Engineer: The nanobody covers a patch of strands and neighbouring loops on the head-tail adaptor protein of Macrococcus.

The target is: MFESFYVHNVQIERTTKTTDTTKYPPVTTTNVSLTSLQAFMDTPATSEAVQYHQRNIKLTRFLYYPYGAADIRKTDIILFEGERYEVTGKPENQGGQNQVMRLPLNQL

The starting binder is: EVQLVESGGGLVQPGGSLTLSCAASGFTVSGSFMAWYRQAPGKKRELVAGIFIGDRTMYDDSVKGRFTISRDNAKNSVYLQMNSLRAEDTAVYYCARVQWGPGGLVPDVWGQGTLVTVSS

Predicted complex (target, then binder):
Amino acid sequence: MFESFYVHNVQIERTTKTTDTTKYPPVTTTNVSLTSLQAFMDTPATSEAVQYHQRNIKLTRFLYYPYGAADIRKTDIILFEGERYEVTGKPENQGGQNQVMRLPLNQL
Amino acid sequence: EVQLVESGGGLVQPGGSLTLSCAASGFTVSGSFMAWYRQAPGKKRELVAGIFIGDRTMYDDSVKGRFTISRDNAKNSVYLQMNSLRAEDTAVYYCARVQWGPGGLVPDVWGQGTLVTVSS
């Protein structure tokens, strides 16, 4: 087996709320799920950070992950090494090749 | 058809410089993780340098400060600029596309290799 780049594991935290209106008063339940994802956390290049800043989009990290491995939504939180990150843009299919996705993140 | 073709290898004196090129076809280098590996006689193939999609680079400690990986998206090519060459840099150099696999990002497409010989 050849030498490889190391990768990271991140957690995808998804919060859902369900309201049971058959009860009085109605009961709302909050559920938090965690899904693990093999990924690579990277710091954006200076030129890209400037471009995002000019567009008024917060950016501290890019998350790279396999195409089709996760359905990450704008309201999800990415957990990595004790830090929390919000999603600040749409997943981008790198080169249109259905191999690697890139997701802009902002540290909370 | 996915292909990588290396060029630019040759004989060079210690302290000299050489630029390796890797032309890709069948995929885009801008959407991929790319790397240079090398294999010296009697040794395993080892990672020399990598370039990530966001242009972040990494280097083996033995080449830091001497080698620079880069890419040209318009030519769909990856380069390895090698400066201050030493005899221990003598090897066959391979370009690779790197993909998700067991234990991380691993090569899934290789070029044919180009020989670099550093000798007086």

Analyst: All structures and outcomes here come from computation, not measurement. Numbering runs sequentially along each chain, with no antibody scheme, and residues are the binder's unless marked as the target's.

Engineer: The first step is phenylalanine 52 to tyrosine with leucine 105 to alanine. Phe52, in CDR2, touches target Phe5 and Phe40; Leu105, in CDR3, touches target Phe5 and Val7 and shares a backbone hydrogen bond with the former. Would binding differ?

Analyst: Yes, it is predicted to weaken, with no reliable pose. Alanine may leave a hydrophobic gap, though paired substitutions share the blame. The start remains the working design.

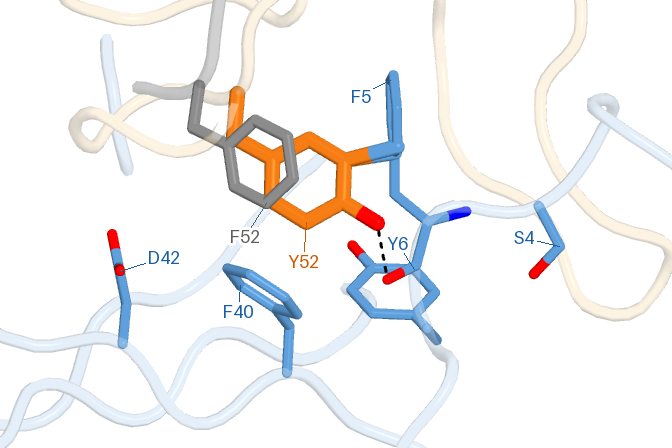
Phenylalanine 52 to tyrosine, old side chain gray and new orange, with target Phe5 and Phe40 in blue. Each close-up shows one of several predicted models, with close polar atoms joined by dashes; some don't hold up in repeat predictions, and the text doesn't count them.

Engineer: How does phenylalanine 52 to isoleucine compare, paired with valine 106 to threonine? Val106, in CDR3, rests against target Ser4.

Analyst: It far outperforms the start in predicted binding and becomes the working design. Ile52 keeps both target phenylalanines and adds target Asp42, while Thr106 only grazes the serine. Phe33 gains both rings and Met58 gains target Phe40, although several contacts with target Phe2 disappear. The smaller isoleucine may let its neighbours settle closer.

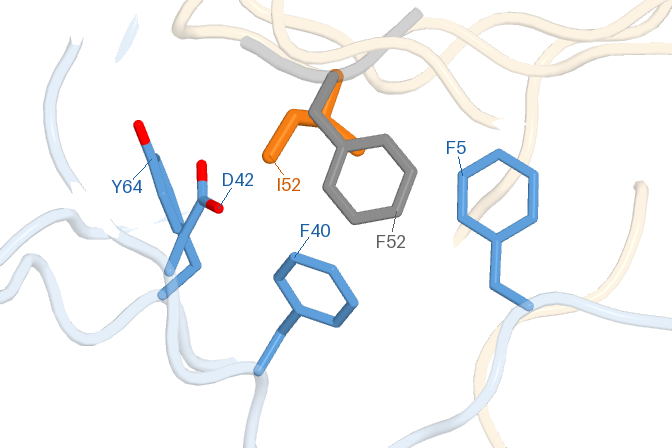
Phenylalanine 52 to isoleucine, with target Phe5, Phe40 and Asp42.

Engineer: Would arginine 56 to threonine with glycine 104 to methionine make the binder better? Arg56, in CDR2, forms a salt bridge with target Asp42; Gly104, in CDR3, brushes target Val7 and Gln38.

Analyst: Probably not; it looks far worse and has no dependable pose. Threonine cannot supply the positive charge, and methionine may crowd the loop.

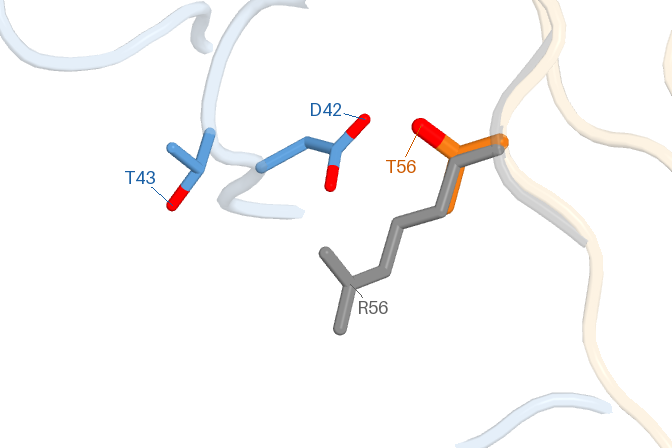
Arginine 56 to threonine, with target Asp42 and Thr43.

Engineer: Is glycine 31 to aspartate with arginine 97 to lysine beneficial? The backbone of Gly31, in CDR1, hydrogen-bonds to target Gln97; Arg97, in CDR3, grazes target Gln99.

Analyst: No, it is predicted to be highly detrimental. No clear placement emerges, but a side chain at 31 could disturb a backbone shape that glycine permits.

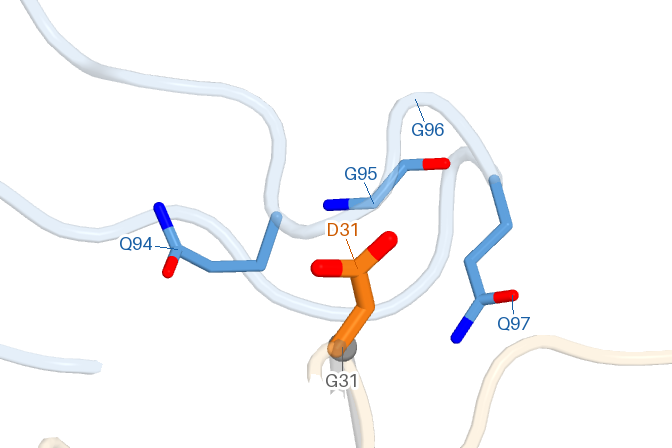
Glycine 31 to aspartate, with target Gly95 and Gln97.

Engineer: Does phenylalanine 33 to asparagine with tryptophan 100 to phenylalanine enhance affinity? Phe33, in CDR1, meets target Phe5, Phe40 and Tyr64. Trp100, in CDR3, spans target Val7, Gln38, Ala39, Phe40, Tyr65 and Pro66.

Analyst: No, predicted affinity is greatly diminished and the pose uncertain. Both substitutions shrink the aromatic surface that probably anchors the binder.

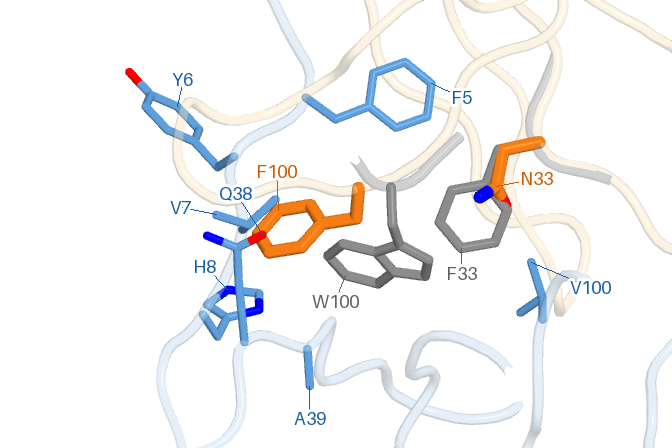
Tryptophan 100 to phenylalanine and phenylalanine 33 to asparagine, with target Phe5, Val7 and Gln38.

Engineer: Would glycine 31 to serine with valine 98 to tyrosine alter binding? Gly31 bonds to target Gln97, and Val98, in CDR3, sits against target Phe5.

Analyst: Yes, modelled binding is much weaker, without a settled pose. Tyrosine may be too large there, or position 31 may again need glycine.

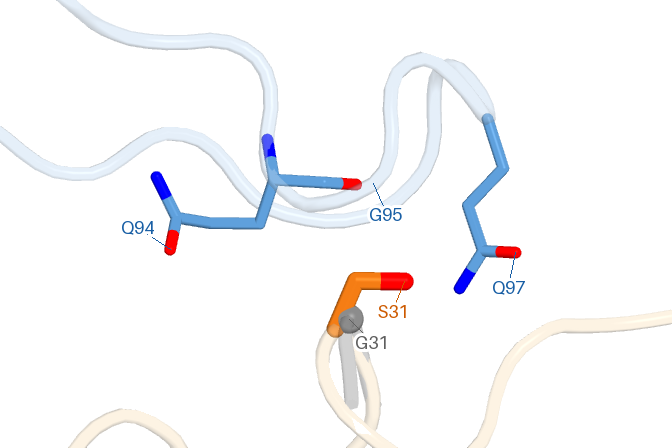
Glycine 31 to serine, with target Gln94 and Gln97.

Engineer: How does valine 98 to serine with glutamine 99 to tyrosine compare? Val98 touches target Phe5, while its neighbour Gln99 skims the target's Gln99 and Val100.

Analyst: It is expected to fall far short, and its placement is unclear. Serine presumably gives up hydrophobic contact, while tyrosine may not fit.

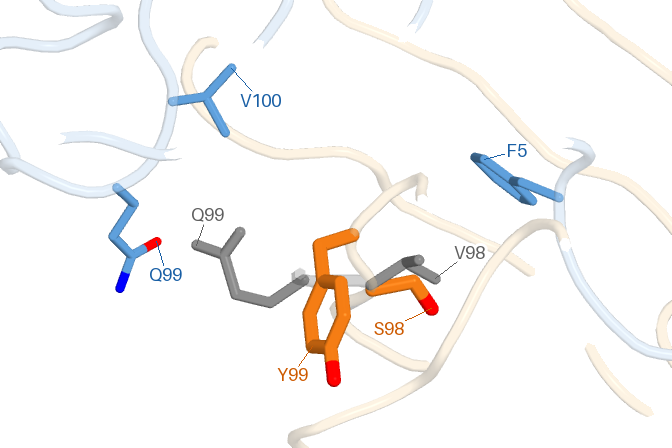
Glutamine 99 to tyrosine and valine 98 to serine, with target Phe5, Gln99 and Val100.

Engineer: Would phenylalanine 33 to isoleucine with tryptophan 100 to methionine be an improvement? Both existing rings lie against target Phe40 and its surroundings.

Analyst: Probably not; it looks much worse, with no trustworthy pose. Both replacements are hydrophobic, which suggests that size or flatness also matters in at least one position.

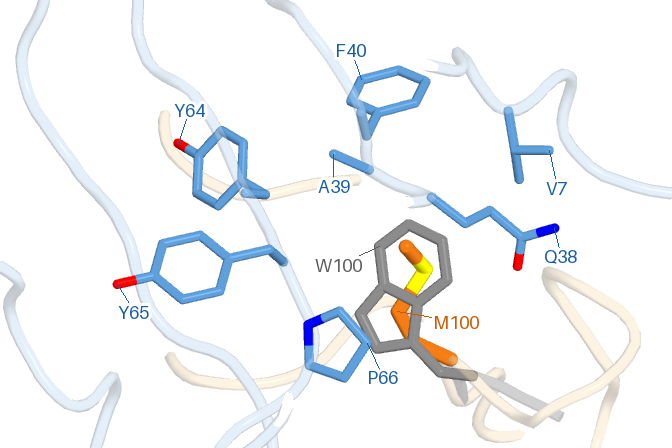
Tryptophan 100 to methionine, with target Phe40, Tyr65 and Pro66.

Engineer: Can arginine 56 to lysine with tryptophan 100 to phenylalanine be considered helpful? Arg56 pairs with target Asp42, and Trp100 covers the patch around target Ala39.

Analyst: No, the prediction is strongly unfavorable and leaves the contacts unresolved. Charge and aromaticity survive, so arginine's forked tip or tryptophan's larger ring may matter.

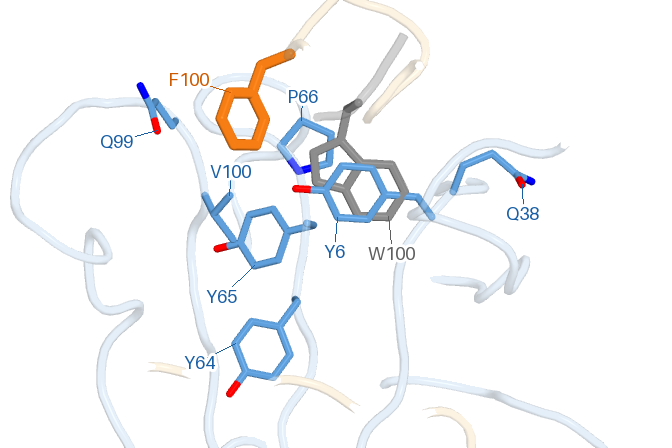
Tryptophan 100 to phenylalanine, with target Gln38, Tyr64 and Pro66.

Engineer: Does isoleucine 52 to leucine with threonine 106 to serine raise affinity? Ile52 contacts target Phe5, Phe40 and Asp42; Thr106 grazes target Ser4.

Analyst: No, computed affinity drops sharply. Leu52 keeps only target Phe40, while Ser106 grazes as before. Ser32 loses its hydrogen bond to target Gln97, Phe33 loses target Phe40, and Trp100 loses target Gln38. Leucine's different branching may shift the whole binder.

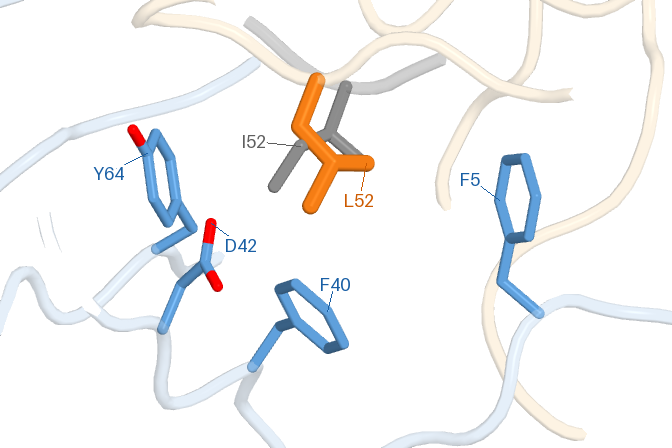
Isoleucine 52 to leucine, with target Phe5, Phe40 and Asp42.

Engineer: Would threonine 28 to asparagine with isoleucine 52 to tyrosine change binding? Thr28, in CDR1, hydrogen-bonds to target Gln97 through backbone and side chain; Ile52 has those same partners.

Analyst: Yes, predicted binding is stronger, making this the working design. Asn28 keeps the backbone bond and reaches the backbone of target Gly95. Tyr52 lies against target Phe5 and Phe40 and hydrogen-bonds to the backbone of target Tyr6. Phe33 trades target Phe40 and Tyr64 for target Val100. Either new hydrogen bond could contribute.

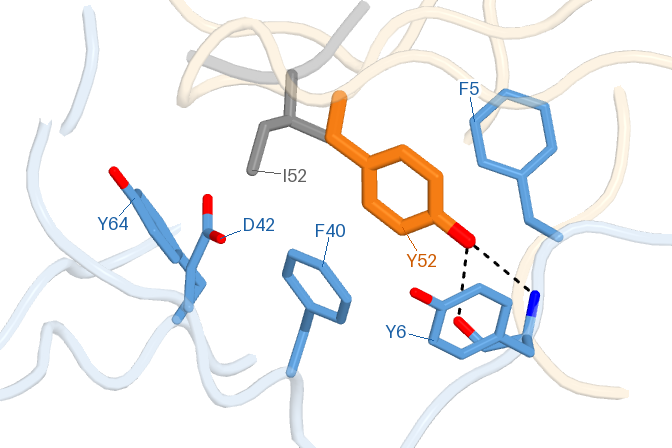
Isoleucine 52 to tyrosine, with target Phe5, Tyr6 and Phe40.

Engineer: How does glycine 50 to aspartate with methionine 58 to glycine fare? Both are in CDR2, where Gly50 brushes target Phe2 and Phe5, and Met58 leans on target Phe2.

Analyst: It falls far behind in predicted affinity and lacks a clear pose. Placing a charge beside those rings while removing methionine's packing is probably costly.

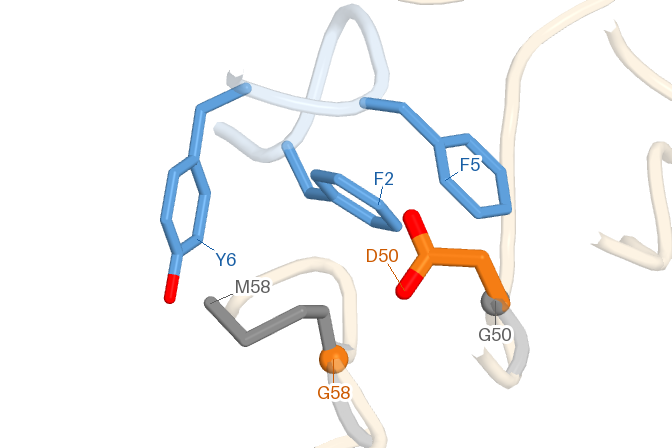
Methionine 58 to glycine and glycine 50 to aspartate, with target Phe2 and Phe5.

Engineer: Would glycine 50 to tryptophan with tryptophan 100 to phenylalanine help? Gly50 borders those same rings. Trp100 now hydrogen-bonds to target Gln38 and touches target Ala39, Tyr64, Tyr65, Pro66 and Val100.

Analyst: Probably not; it looks far worse and cannot be placed reliably. Position 50 may lack room, and phenylalanine has no ring nitrogen to donate a hydrogen bond.

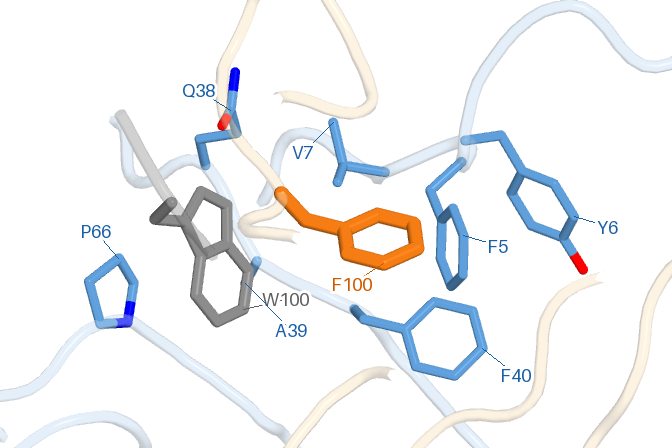
Tryptophan 100 to phenylalanine, with target Gln38, Ala39 and Pro66.

Engineer: Is serine 32 to threonine with tyrosine 52 to tryptophan beneficial? Ser32, in CDR1, bonds to target Gln97, and Tyr52 to the backbone of target Tyr6.

Analyst: No, it is modelled as very harmful, with uncertain contacts. Tryptophan lacks tyrosine's hydroxyl, and either added bulk could obstruct the fit.

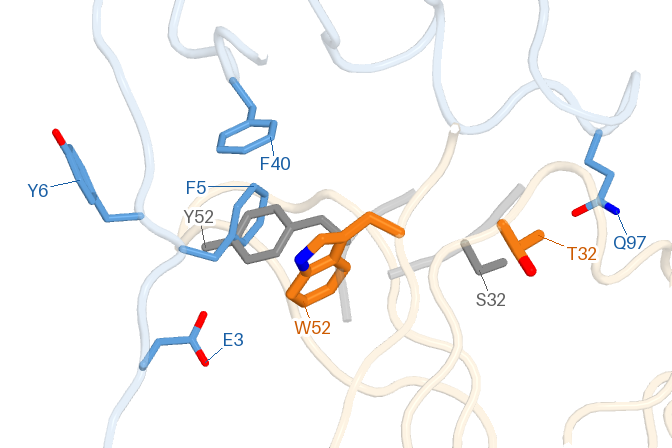
Tyrosine 52 to tryptophan and serine 32 to threonine, with target Tyr6, Phe40 and Gln97.

Engineer: Does phenylalanine 27 to leucine with tyrosine 52 to valine enhance affinity? Phe27, in CDR1, scarcely reaches target Gln97; Tyr52 engages target Phe5, Tyr6 and Phe40.

Analyst: No, expected affinity is much lower, with no firm pose. Valine may be too short, or Phe27 may support its loop's shape.

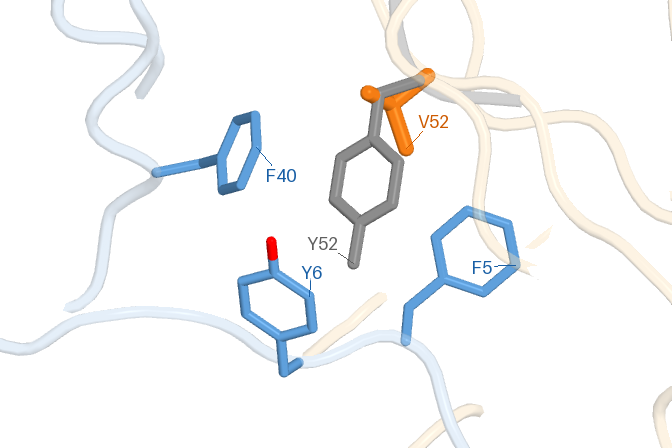
Tyrosine 52 to valine, with target Phe5, Tyr6 and Phe40.

Engineer: Would tyrosine 52 to isoleucine with aspartate 55 to glycine affect binding? Tyr52 holds those same contacts, while Asp55, also in CDR2, has no consistent partner on the target.

Analyst: Yes, it is predicted to strengthen, and this becomes the working design. Ile52 touches target Phe40 and Asp42, and Gly55 makes no lasting contact. Phe33 regains target Phe40 and Tyr64, and the Gly54 backbone bonds to that tyrosine, though the bonds to target Tyr6 and Gly95 go. Glycine may ease the turn, or removing a negative charge may suit the region of target Asp42.

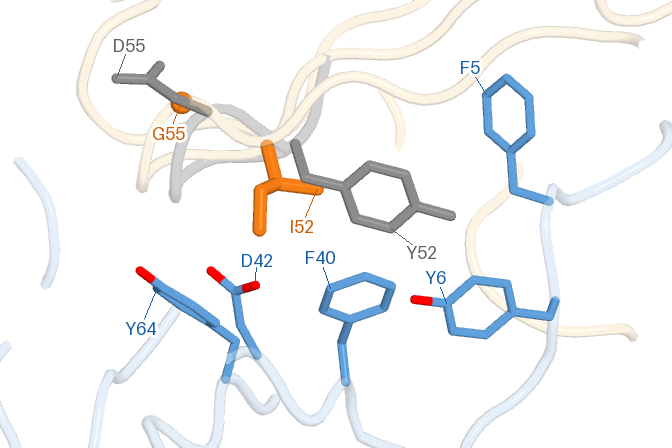
Tyrosine 52 to isoleucine and aspartate 55 to glycine, with target Phe40, Asp42 and Tyr64.

Engineer: How does serine 32 to leucine with tryptophan 100 to glutamate compare? Ser32 bonds to target Gln97 and Gln99; Trp100 covers target Gln38, Ala39, Tyr64, Tyr65, Pro66 and Val100.

Analyst: It trails badly in the prediction, without a credible pose. Leucine's side chain cannot hydrogen-bond, and glutamate probably suits that uncharged patch poorly.

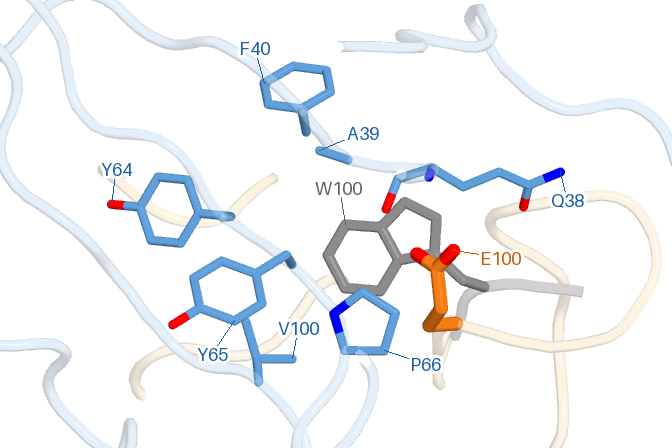
Tryptophan 100 to glutamate, with target Ala39, Tyr64 and Pro66.

Engineer: Would tyrosine 59 to valine with tryptophan 100 to methionine improve things? Tyr59, in CDR2, has no regular target contact, and Trp100 covers that same patch.

Analyst: Probably not; it looks much worse, and the pose is unresolved. Losing the broad ring is the likelier cause, although Tyr59 could matter structurally.

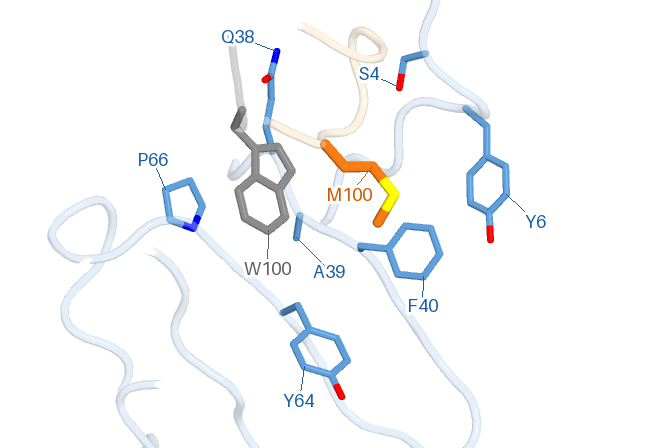
Tryptophan 100 to methionine, with target Gln38, Tyr64 and Pro66.

Engineer: Is asparagine 28 to aspartate with glutamine 99 to isoleucine beneficial? The Asn28 backbone bonds to target Gln97, and binder Gln99 bonds to the backbone of target Gln99.

Analyst: No, it is predicted to be severely detrimental, with no secure placement. Losing glutamine's amide or adding a charge could be responsible.

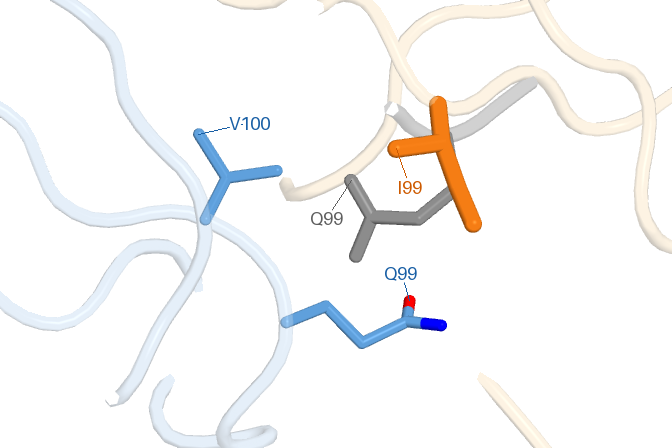
Glutamine 99 to isoleucine, with target Gln99 and Val100.

Engineer: Which design ranks highest overall?

Analyst: The one carrying threonine 28 to asparagine, phenylalanine 52 to isoleucine, aspartate 55 to glycine and valine 106 to threonine. It is predicted to bind far better than the start, with a confidently modelled interface.

Its sequence is: EVQLVESGGGLVQPGGSLTLSCAASGFNVSGSFMAWYRQAPGKKRELVAGIIIGGRTMYDDSVKGRFTISRDNAKNSVYLQMNSLRAEDTAVYYCARVQWGPGGLTPDVWGQGTLVTVSS

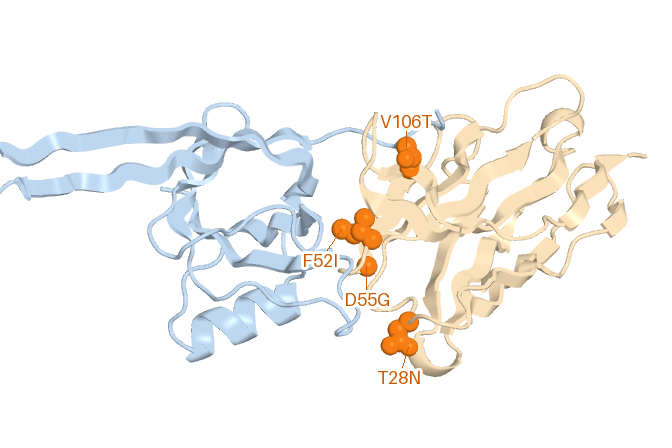
The final complex, target pale blue and binder pale orange, with side chains that differ from the start as orange spheres.

Engineer: What does this target want from a binder?

Analyst: The predictions favor a hydrophobic centre: Trp100 across the patch around target Ala39 and Pro66, with Phe33, Ile53 and Met58 around target Phe40 and Tyr64. Position 52 appears sensitive to shape and context. Isoleucine and tyrosine feature in improvements, while leucine, valine and tryptophan appear only in losses.

Around that centre, they favor Arg56 opposite target Asp42, hydrogen bonds from CDR1 and Gln99 to the target's Gln97 and Gln99, and glycines at 31, 50 and 55. They argue against shrinking Phe33 or Trp100, replacing Val98 with serine or tyrosine, and putting charge beside the target's rings. Because every step pairs two substitutions, each single-position preference remains an inference.